The binder covers two adjoining patches on its target, an ArsC family protein: a stretch rich in aspartate and a helical face lined with alanines. The binder is an 88-residue miniprotein that meets this surface with its first two helices. All structures and effects on binding described here are computed, not measured.

Target sequence: MRFLGLKSCDTCRKALAALHAQGITPQVIDVRADGLDADDIQAIVAAFGDSAVNRASTTWRGLSEDARAQDTAALLAAYPTLMKRPVIATDDGWTIGWKPDVQAKYLRA

Starting binder sequence: NNFANLSEGEKEAIIEEYQALDRRMYRAIKAIRFFQERGNRRAVRFVKEPLREVQARFLELMKIGVPSEEDKRQGTEVLAEIKEVLAQ

Co-folded model of the target and the binder:
């Protein structure tokens, strides 16, 4: 299991705590420190399309109109902090965010 | 050599930042090549911005100092490679 997120993200901290409580220890990748690999960007775009971009983020608000018009792949390559968080990759596929539908996939009641 | 006069904590922090910049450089170049191969010139210009940030920070770190003449030469070669990629 690979966990793509940010150390400063409260949702990421809550998700990791919940996964650890289930005995799951993912490989954690901080996308600000390490960026997003091109293969990961392709998988995210294939799975989530334009919905992968957080248009409410501080990073988005700082972009010019020309930058905001770029393709999702280019946006994530240049500004990894635009990615909605967390993104979790497993052999079974990819998930984005930590809403109840995602939680139900990883957490057993 | 200014690097030799740094504390052990400062030396470790600088080495870690070089390693992080190297990872960021690799990913930025790979993204630039990805969009170049697809003929997307607008995206290429856009994704060069992260590589310019890496270049600027690399230059700042080299002004602090480097551990050896070999590391100084390697840093010069890395900066020349970044310049070549940005010019394409």
């Amino acid at each position: 299991m690979r966990f793509l997120g940010l150390k400063s993200c409260d949702t990421c901290r809550k998700a990791l705590a919940a996964l650890h409580a289930q005995g799951i220890t993912p490989q954690v990748i901080d996308v600000r420190a390490d960026g997003l690999d091109a293969d990961d960007i392709q998988a995210i775009v294939a799975a989530f399309g334009d919905s992968a971009v957080n248009r409410a983020s501080t990073t988005w608000r700082g972009l010019s109109e020309d930058a905001r018009a770029q393709d999702t792949a280019a946006l994530l390559a240049a500004y990894p902090t635009l990615m909605k968080r967390p993104v979790i990759a497993t052999d079974d596929g990819w998930t984005i965010g930590w809403k109840p539908d995602v939680q139900a996939k990883y957490l057993r009641a | 050599n200014n690097f030799a006069n740094l504390s052990e904590g400062e030396k470790e922090a600088i080495i870690e930042e070089y390693q992080a910049l190297d990872r960021r450089m690799y990913r930025a170049i790979k993204a630039i090549r990805f969009f170049q191969e697809r003929g997307n010139r607008r995206a290429v210009r856009f994704v060069k911005e992260p590589l310019r940030e890496v270049q600027a920070r690399f230059l700042e770190l080299m002004k602090i100092g480097v551990p050896s003449e070999e590391d100084k030469r390697q840093g010069t070669e890395v900066l020349a490679e970044i310049k070549e990629v940005l010019a394409q």

Each trial makes substitutions in the incumbent, the best design so far, and is compared with it.

## Trial 1: Positions 43 and 46

Changing Ala43 to Glu and Phe46 to Leu is expected to give a weaker binder. On helix 2, Ala43 grazes target Gln70 and Ala74, while Phe46 nestles among target Ala67, Gln70, Ala74, Leu75, Ala78 and Tyr79. A carboxylate may suit this largely nonpolar face poorly, but the variant has no reliable pose, and the trial cannot separate the substitutions. Neither is kept.

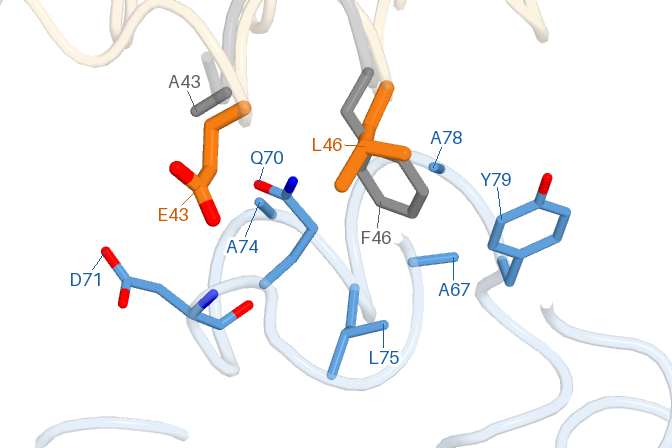
Ala43 to Glu and Phe46 to Leu overlaid on the incumbent's pose, with old side chains gray, new ones orange and target residues, including Gln70, Ala74 and Tyr79, blue. Only one of the repeated predictions is pictured each time, with dashes for its possible hydrogen bonds; the text counts only contacts that most of the models share.

## Trial 2: Position 27

With Arg27 to Glu, the design is expected to be a weaker binder and is set aside. The helix 1 arginine hydrogen-bonds to the backbone of target Asp34 and lies along Gly35 and Leu36. The variant cannot be placed confidently, plausibly because the nearby aspartates repel glutamate.

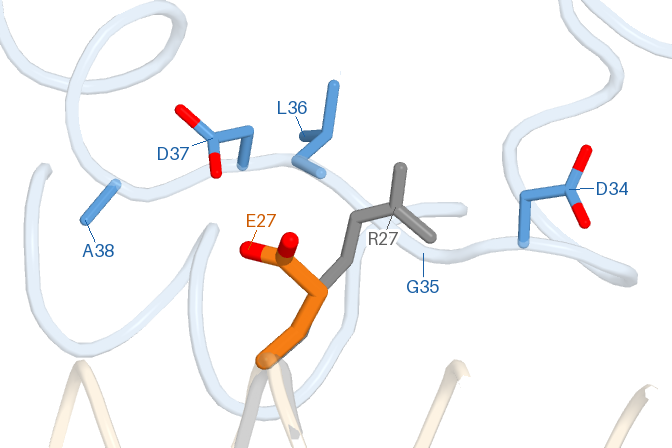
Arg27 to Glu overlaid on the incumbent's pose, beside target Asp34 through Ala38.

## Trial 3: Positions 30 and 50

Lys30 to Val and Pro50 to Leu together yield a predicted weaker binder. Lys30, on helix 1, forms a salt bridge with target Asp37, and Pro50, on helix 2, rests against target Ala78. Valine cannot pair with an acid and leucine may crowd the alanine, though the new pose is uncertain. The incumbent stays.

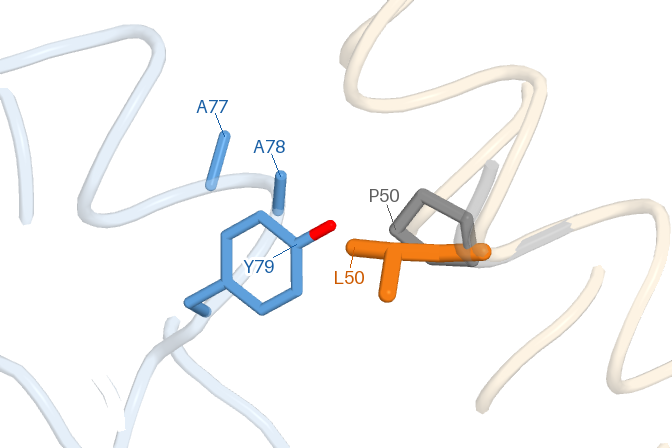
Pro50 to Leu overlaid on the incumbent's pose, near target Ala77, Ala78 and Tyr79.

## Trial 4: Positions 24 and 35

Arg24 to Trp with Phe35 to Gly is expected to make a weaker binder, so both are dropped. On helix 1, Arg24 only brushes target Ala33, whereas Phe35 covers target Ala73 and Ala74. No dependable pose emerges. Glycine removes that nonpolar cover and may loosen the helix, but the bulky tryptophan could also contribute.

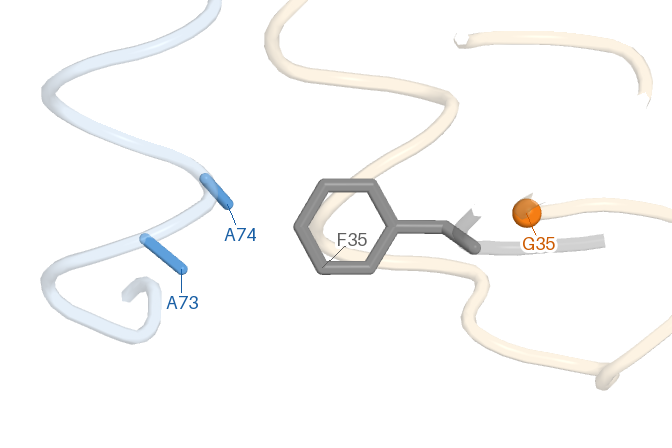
Phe35 to Gly overlaid on the incumbent's pose, against target Ala73 and Ala74.

## Trial 5: Positions 35, 46 and 49

The variant carrying Phe35 to Leu, Phe46 to Tyr and Glu49 to Gln is expected to be a weaker binder. Both phenylalanines sit on the target's alanine-rich face, and Glu49 just reaches target Tyr79. Leucine may fit less closely, or the tyrosine hydroxyl may be costly to bury, but without a trustworthy pose the cause stays open. The starting design remains the incumbent.

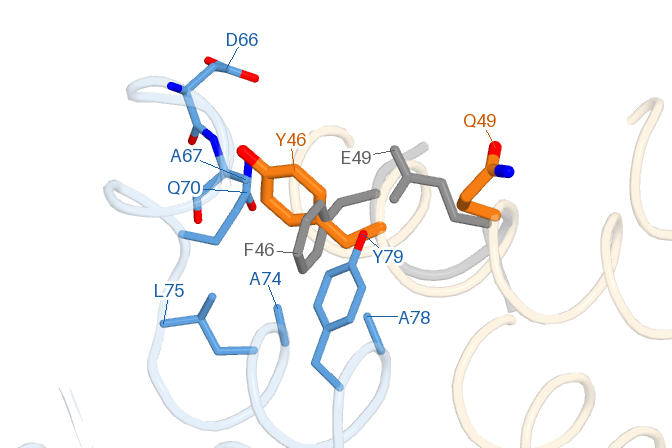
Phe46 to Tyr and Glu49 to Gln overlaid on the incumbent's pose, near target Gln70, Leu75 and Tyr79.

## Trial 6: Position 20

Ala20 to Ser is expected to produce a far stronger binder. On helix 1, alanine hardly reaches target Ala33, whereas serine hydrogen-bonds to its backbone. Binder Arg24 also gains packing against target Ala33, and binder Lys30 against target Asp37, suggesting that the small hydroxyl helps seat the helix along the acidic stretch. This variant becomes the incumbent.

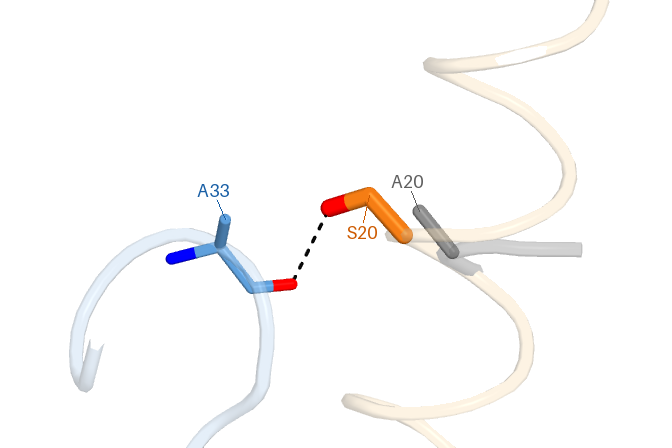
Ala20 to Ser beside target Ala33.

## Trial 7: Positions 38 and 40

Replacing Arg38 with Glu and Asn40 with Leu is expected to leave a far weaker binder. Arg38, on helix 1, skims target Gln42, and Asn40, in the following loop, skims target Asp71. Such light contacts do not explain so large a loss, and the variant's pose is unresolved. Neither substitution is carried forward.

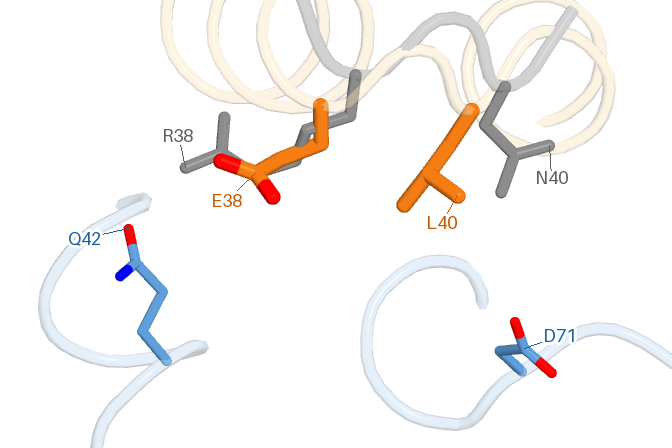
Arg38 to Glu and Asn40 to Leu with target Gln42 and Asp71.

## Trial 8: Position 30

After Lys30 to Tyr, a much weaker binder is expected. The lysine lies against target Asp37 and Ala38 and forms salt bridges with Asp37 and Asp39. The variant has no convincing placement, probably because a bulky neutral ring cannot replace a flexible cation between these acids. Lys30 stays.

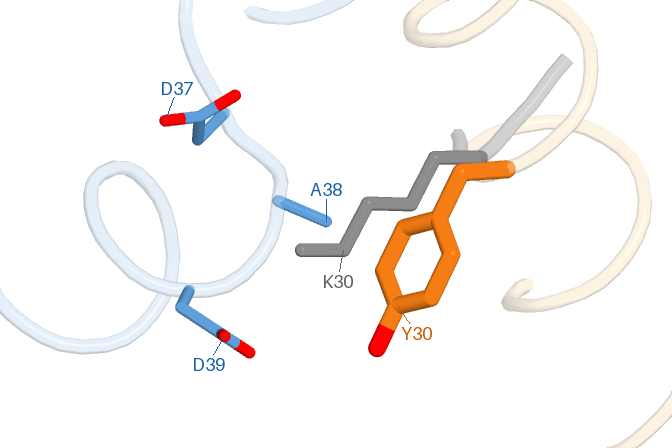
Lys30 to Tyr beside target Asp37, Ala38 and Asp39.

## Trial 9: Positions 34 and 82

Phe34 to Met and Ile82 to Thr are expected to give a stronger binder, and both enter the incumbent. On helix 1, phenylalanine contacts target Gln42, while flexible methionine also reaches Ala38. Binder Phe35 gains contact with target Ala77 and binder Arg38 hydrogen-bonds to target Gln42, although binder Val47 loses its packing against target Ala74. Position 82, on helix 3, makes no lasting target contact, so methionine is the likelier contributor, though it is not tested alone.

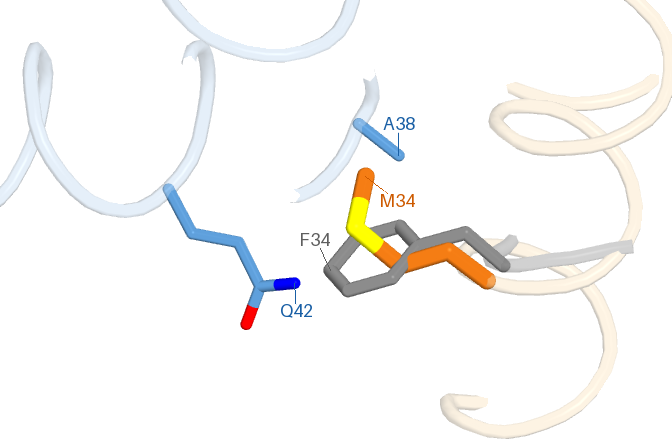
Phe34 to Met with target Ala38 and Gln42.

## Trial 10: Position 38

Arg38 to Ser leaves predicted binding about the same. Serine gives up the arginine's hydrogen bond and packing with target Gln42, so these appear dispensable, perhaps because water serves the glutamine equally well. The incumbent keeps Arg38.

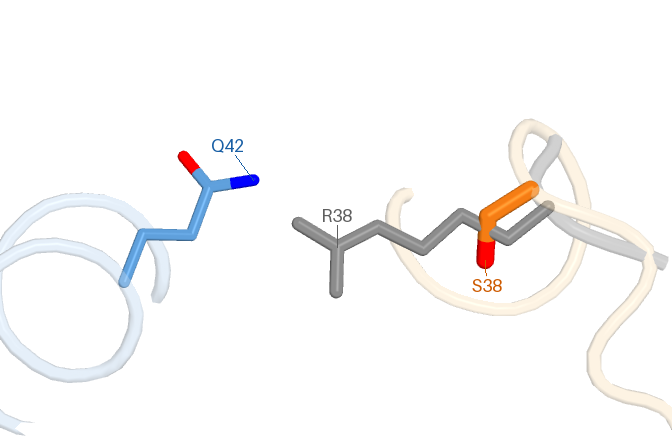
Arg38 to Ser near target Gln42.

## Trial 11: Positions 27 and 31

With Arg27 to Met and Ala31 to Gly, the design is expected to be a comparable binder and is not adopted. In the incumbent, Arg27 lies along target Gly35, Leu36 and Asp37 and forms a salt bridge with Asp37. Methionine preserves the packing without the charge, suggesting that a long side chain does much of the work. Position 31 stays in marginal contact with target Ala38, while binder Arg24 and Lys30 lose some packing.

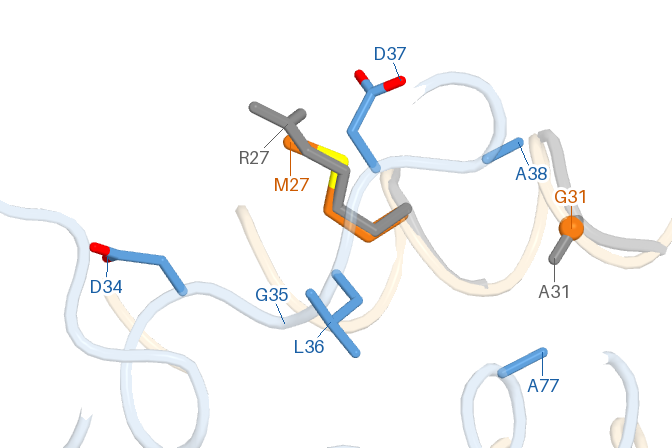
Arg27 to Met and Ala31 to Gly with target Asp34 through Ala38, and Ala77.

## Trial 12: Positions 23, 27 and 43

Combining Arg23 to Met, Arg27 to Gln and Ala43 to Leu is expected to make a far weaker binder. The salt bridges from Arg23 to target Asp34 and from Arg27 to target Asp37 become impossible, and no reliable pose is found. Since Met27 is tolerated, the cause may be the loss of Arg23 or of both charges, a poorly fitting glutamine, or leucine crowding target Gln70 and Ala74. All are discarded.

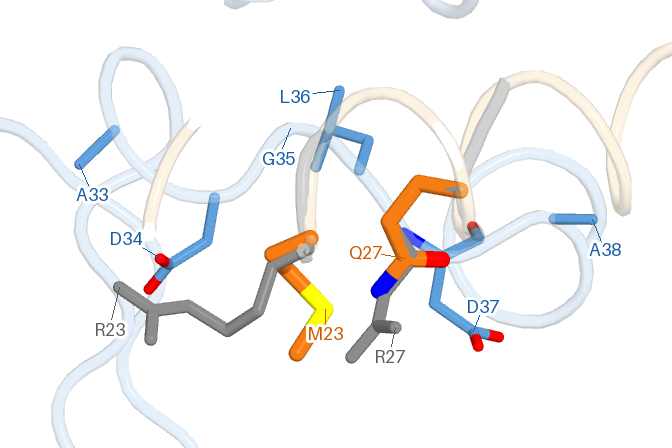
Arg23 to Met and Arg27 to Gln beside target Ala33 through Ala38.

## Trial 13: Positions 22, 46 and 65

Asp22 to Asn, Phe46 to Leu and Gly65 to Asp bring no clear change in expected binding, so the incumbent stands. Leucine contacts the same target residues as phenylalanine, and binder Arg42 and Glu49 gain hydrogen bonds to target Gln70 and Tyr79, respectively. Positions 22 and 65 stay off the interface. In this background, position 46 seems not to need an aromatic ring.

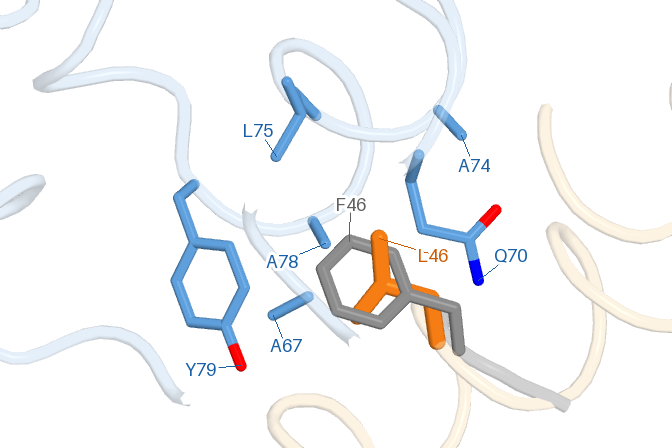
Phe46 to Leu among target Ala67, Gln70, Ala74, Leu75, Ala78 and Tyr79.

## Trial 14: Positions 42 and 47

Arg42 to Thr plus Val47 to Thr is expected to give a weaker binder and is not retained. From helix 2, Arg42 forms a salt bridge with target Asp66, hydrogen-bonds to its backbone and leans on Gln70. The short threonine only grazes Gln70. Position 47 lightly touches the same target alanines either way, so the lost arginine contacts are a plausible cause, though a hydroxyl beside those alanines may also hurt.

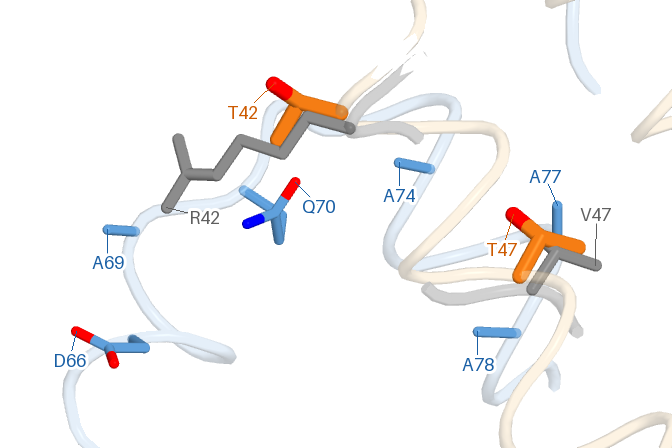
Arg42 to Thr and Val47 to Thr near target Asp66, Gln70, Ala74 and Ala78.

## Trial 15: Positions 14, 26 and 54

The variant with Ile14 to Ala, Tyr26 to Arg and Val54 to Met is expected to be a stronger binder and becomes the incumbent. None of these positions, on helices 1 and 2, steadily touches the target before or after, so contacts do not explain the gain. Added positive charge might complement the acidic surface from a distance.

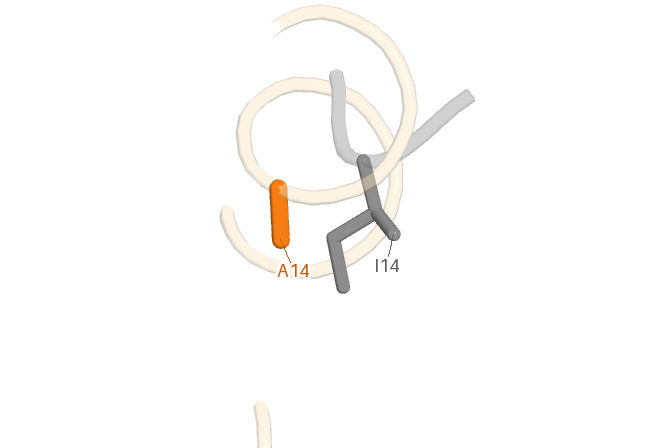
Ile14 to Ala, with no target residue close enough to be drawn.

## Trial 16: Positions 46 and 81

Phe46 to Leu with Glu81 to Asp is expected to bind about as well as the incumbent, which stays. Leucine again keeps the ring's contacts, binder Val47 settles against target Ala77 and Ala78, and position 81, on helix 3, remains off the interface. This hints that Glu43 is the liability in trial 1, although the backgrounds differ.

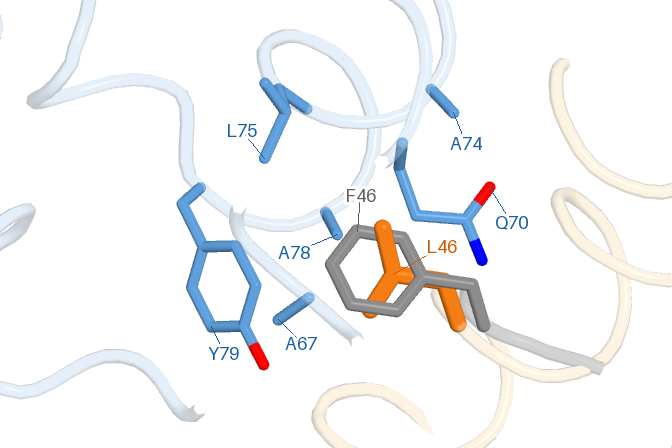
Phe46 to Leu with target residues including Gln70, Leu75 and Tyr79.

## Trial 17: Positions 20 and 27

Ser20 to Ala and Arg27 to Glu are expected to yield a far weaker binder, and neither is kept. Alanine still touches target Ala33 but loses the backbone hydrogen bond. Glutamate puts a like charge beside target Asp37, and binder Lys30 loses its salt bridge to target Asp39. Trials 2 and 6 suggest that both substitutions contribute.

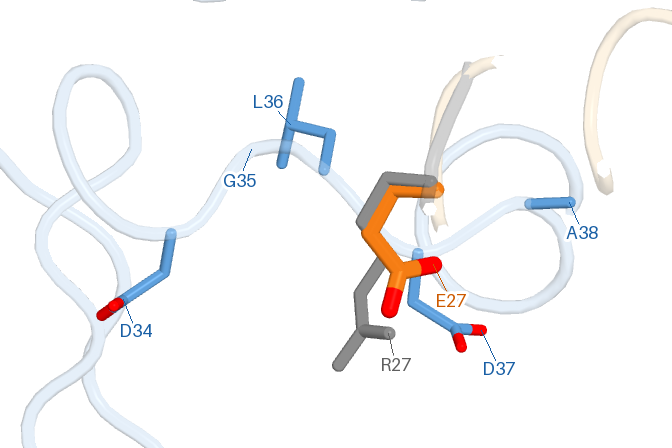
Arg27 to Glu beside target Asp34 through Ala38.

## What the target wants

The best design comes from trial 15 and is expected to be a far stronger binder than the start, with a confidently modelled interface. It carries Ile14 to Ala, Ala20 to Ser, Tyr26 to Arg, Phe34 to Met, Val54 to Met and Ile82 to Thr.

Final binder sequence: NNFANLSEGEKEAAIEEYQSLDRRMRRAIKAIRMFQERGNRRAVRFVKEPLREMQARFLELMKIGVPSEEDKRQGTEVLAETKEVLAQ

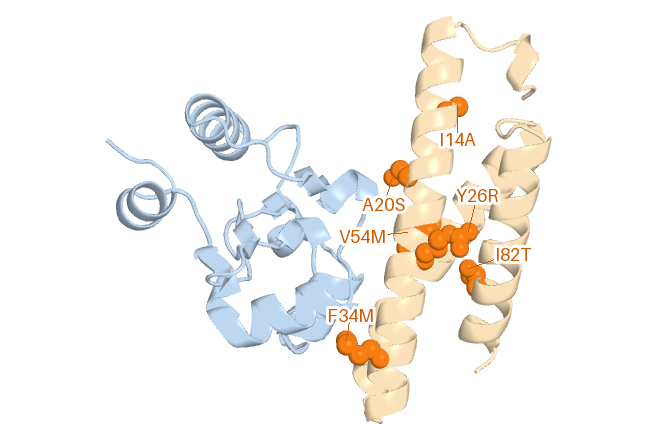
The final complex, with the target pale blue, the binder pale orange and side chains that differ from the start as orange spheres.

Along the acidic stretch, the predictions favor a small hydrogen-bond donor at binder position 20 for the backbone of target Ala33, and lysine at 30 between target Asp37 and Asp39. Binder Arg23 pairs with target Asp34, though it is never tested alone. Position 27 suits a long side chain, either arginine or methionine, and Met34 fits against target Ala38 and Gln42.

On the alanine-rich face, the predictions favor nonpolar cover from binder Phe35, Pro50 and either phenylalanine or leucine at 46, with Arg42 at the edge, although this evidence comes from combined substitutions. They argue most directly against glutamate at 27, tyrosine at 30 and loss of the hydroxyl at 20, and more tentatively against new acids at 38 or 43.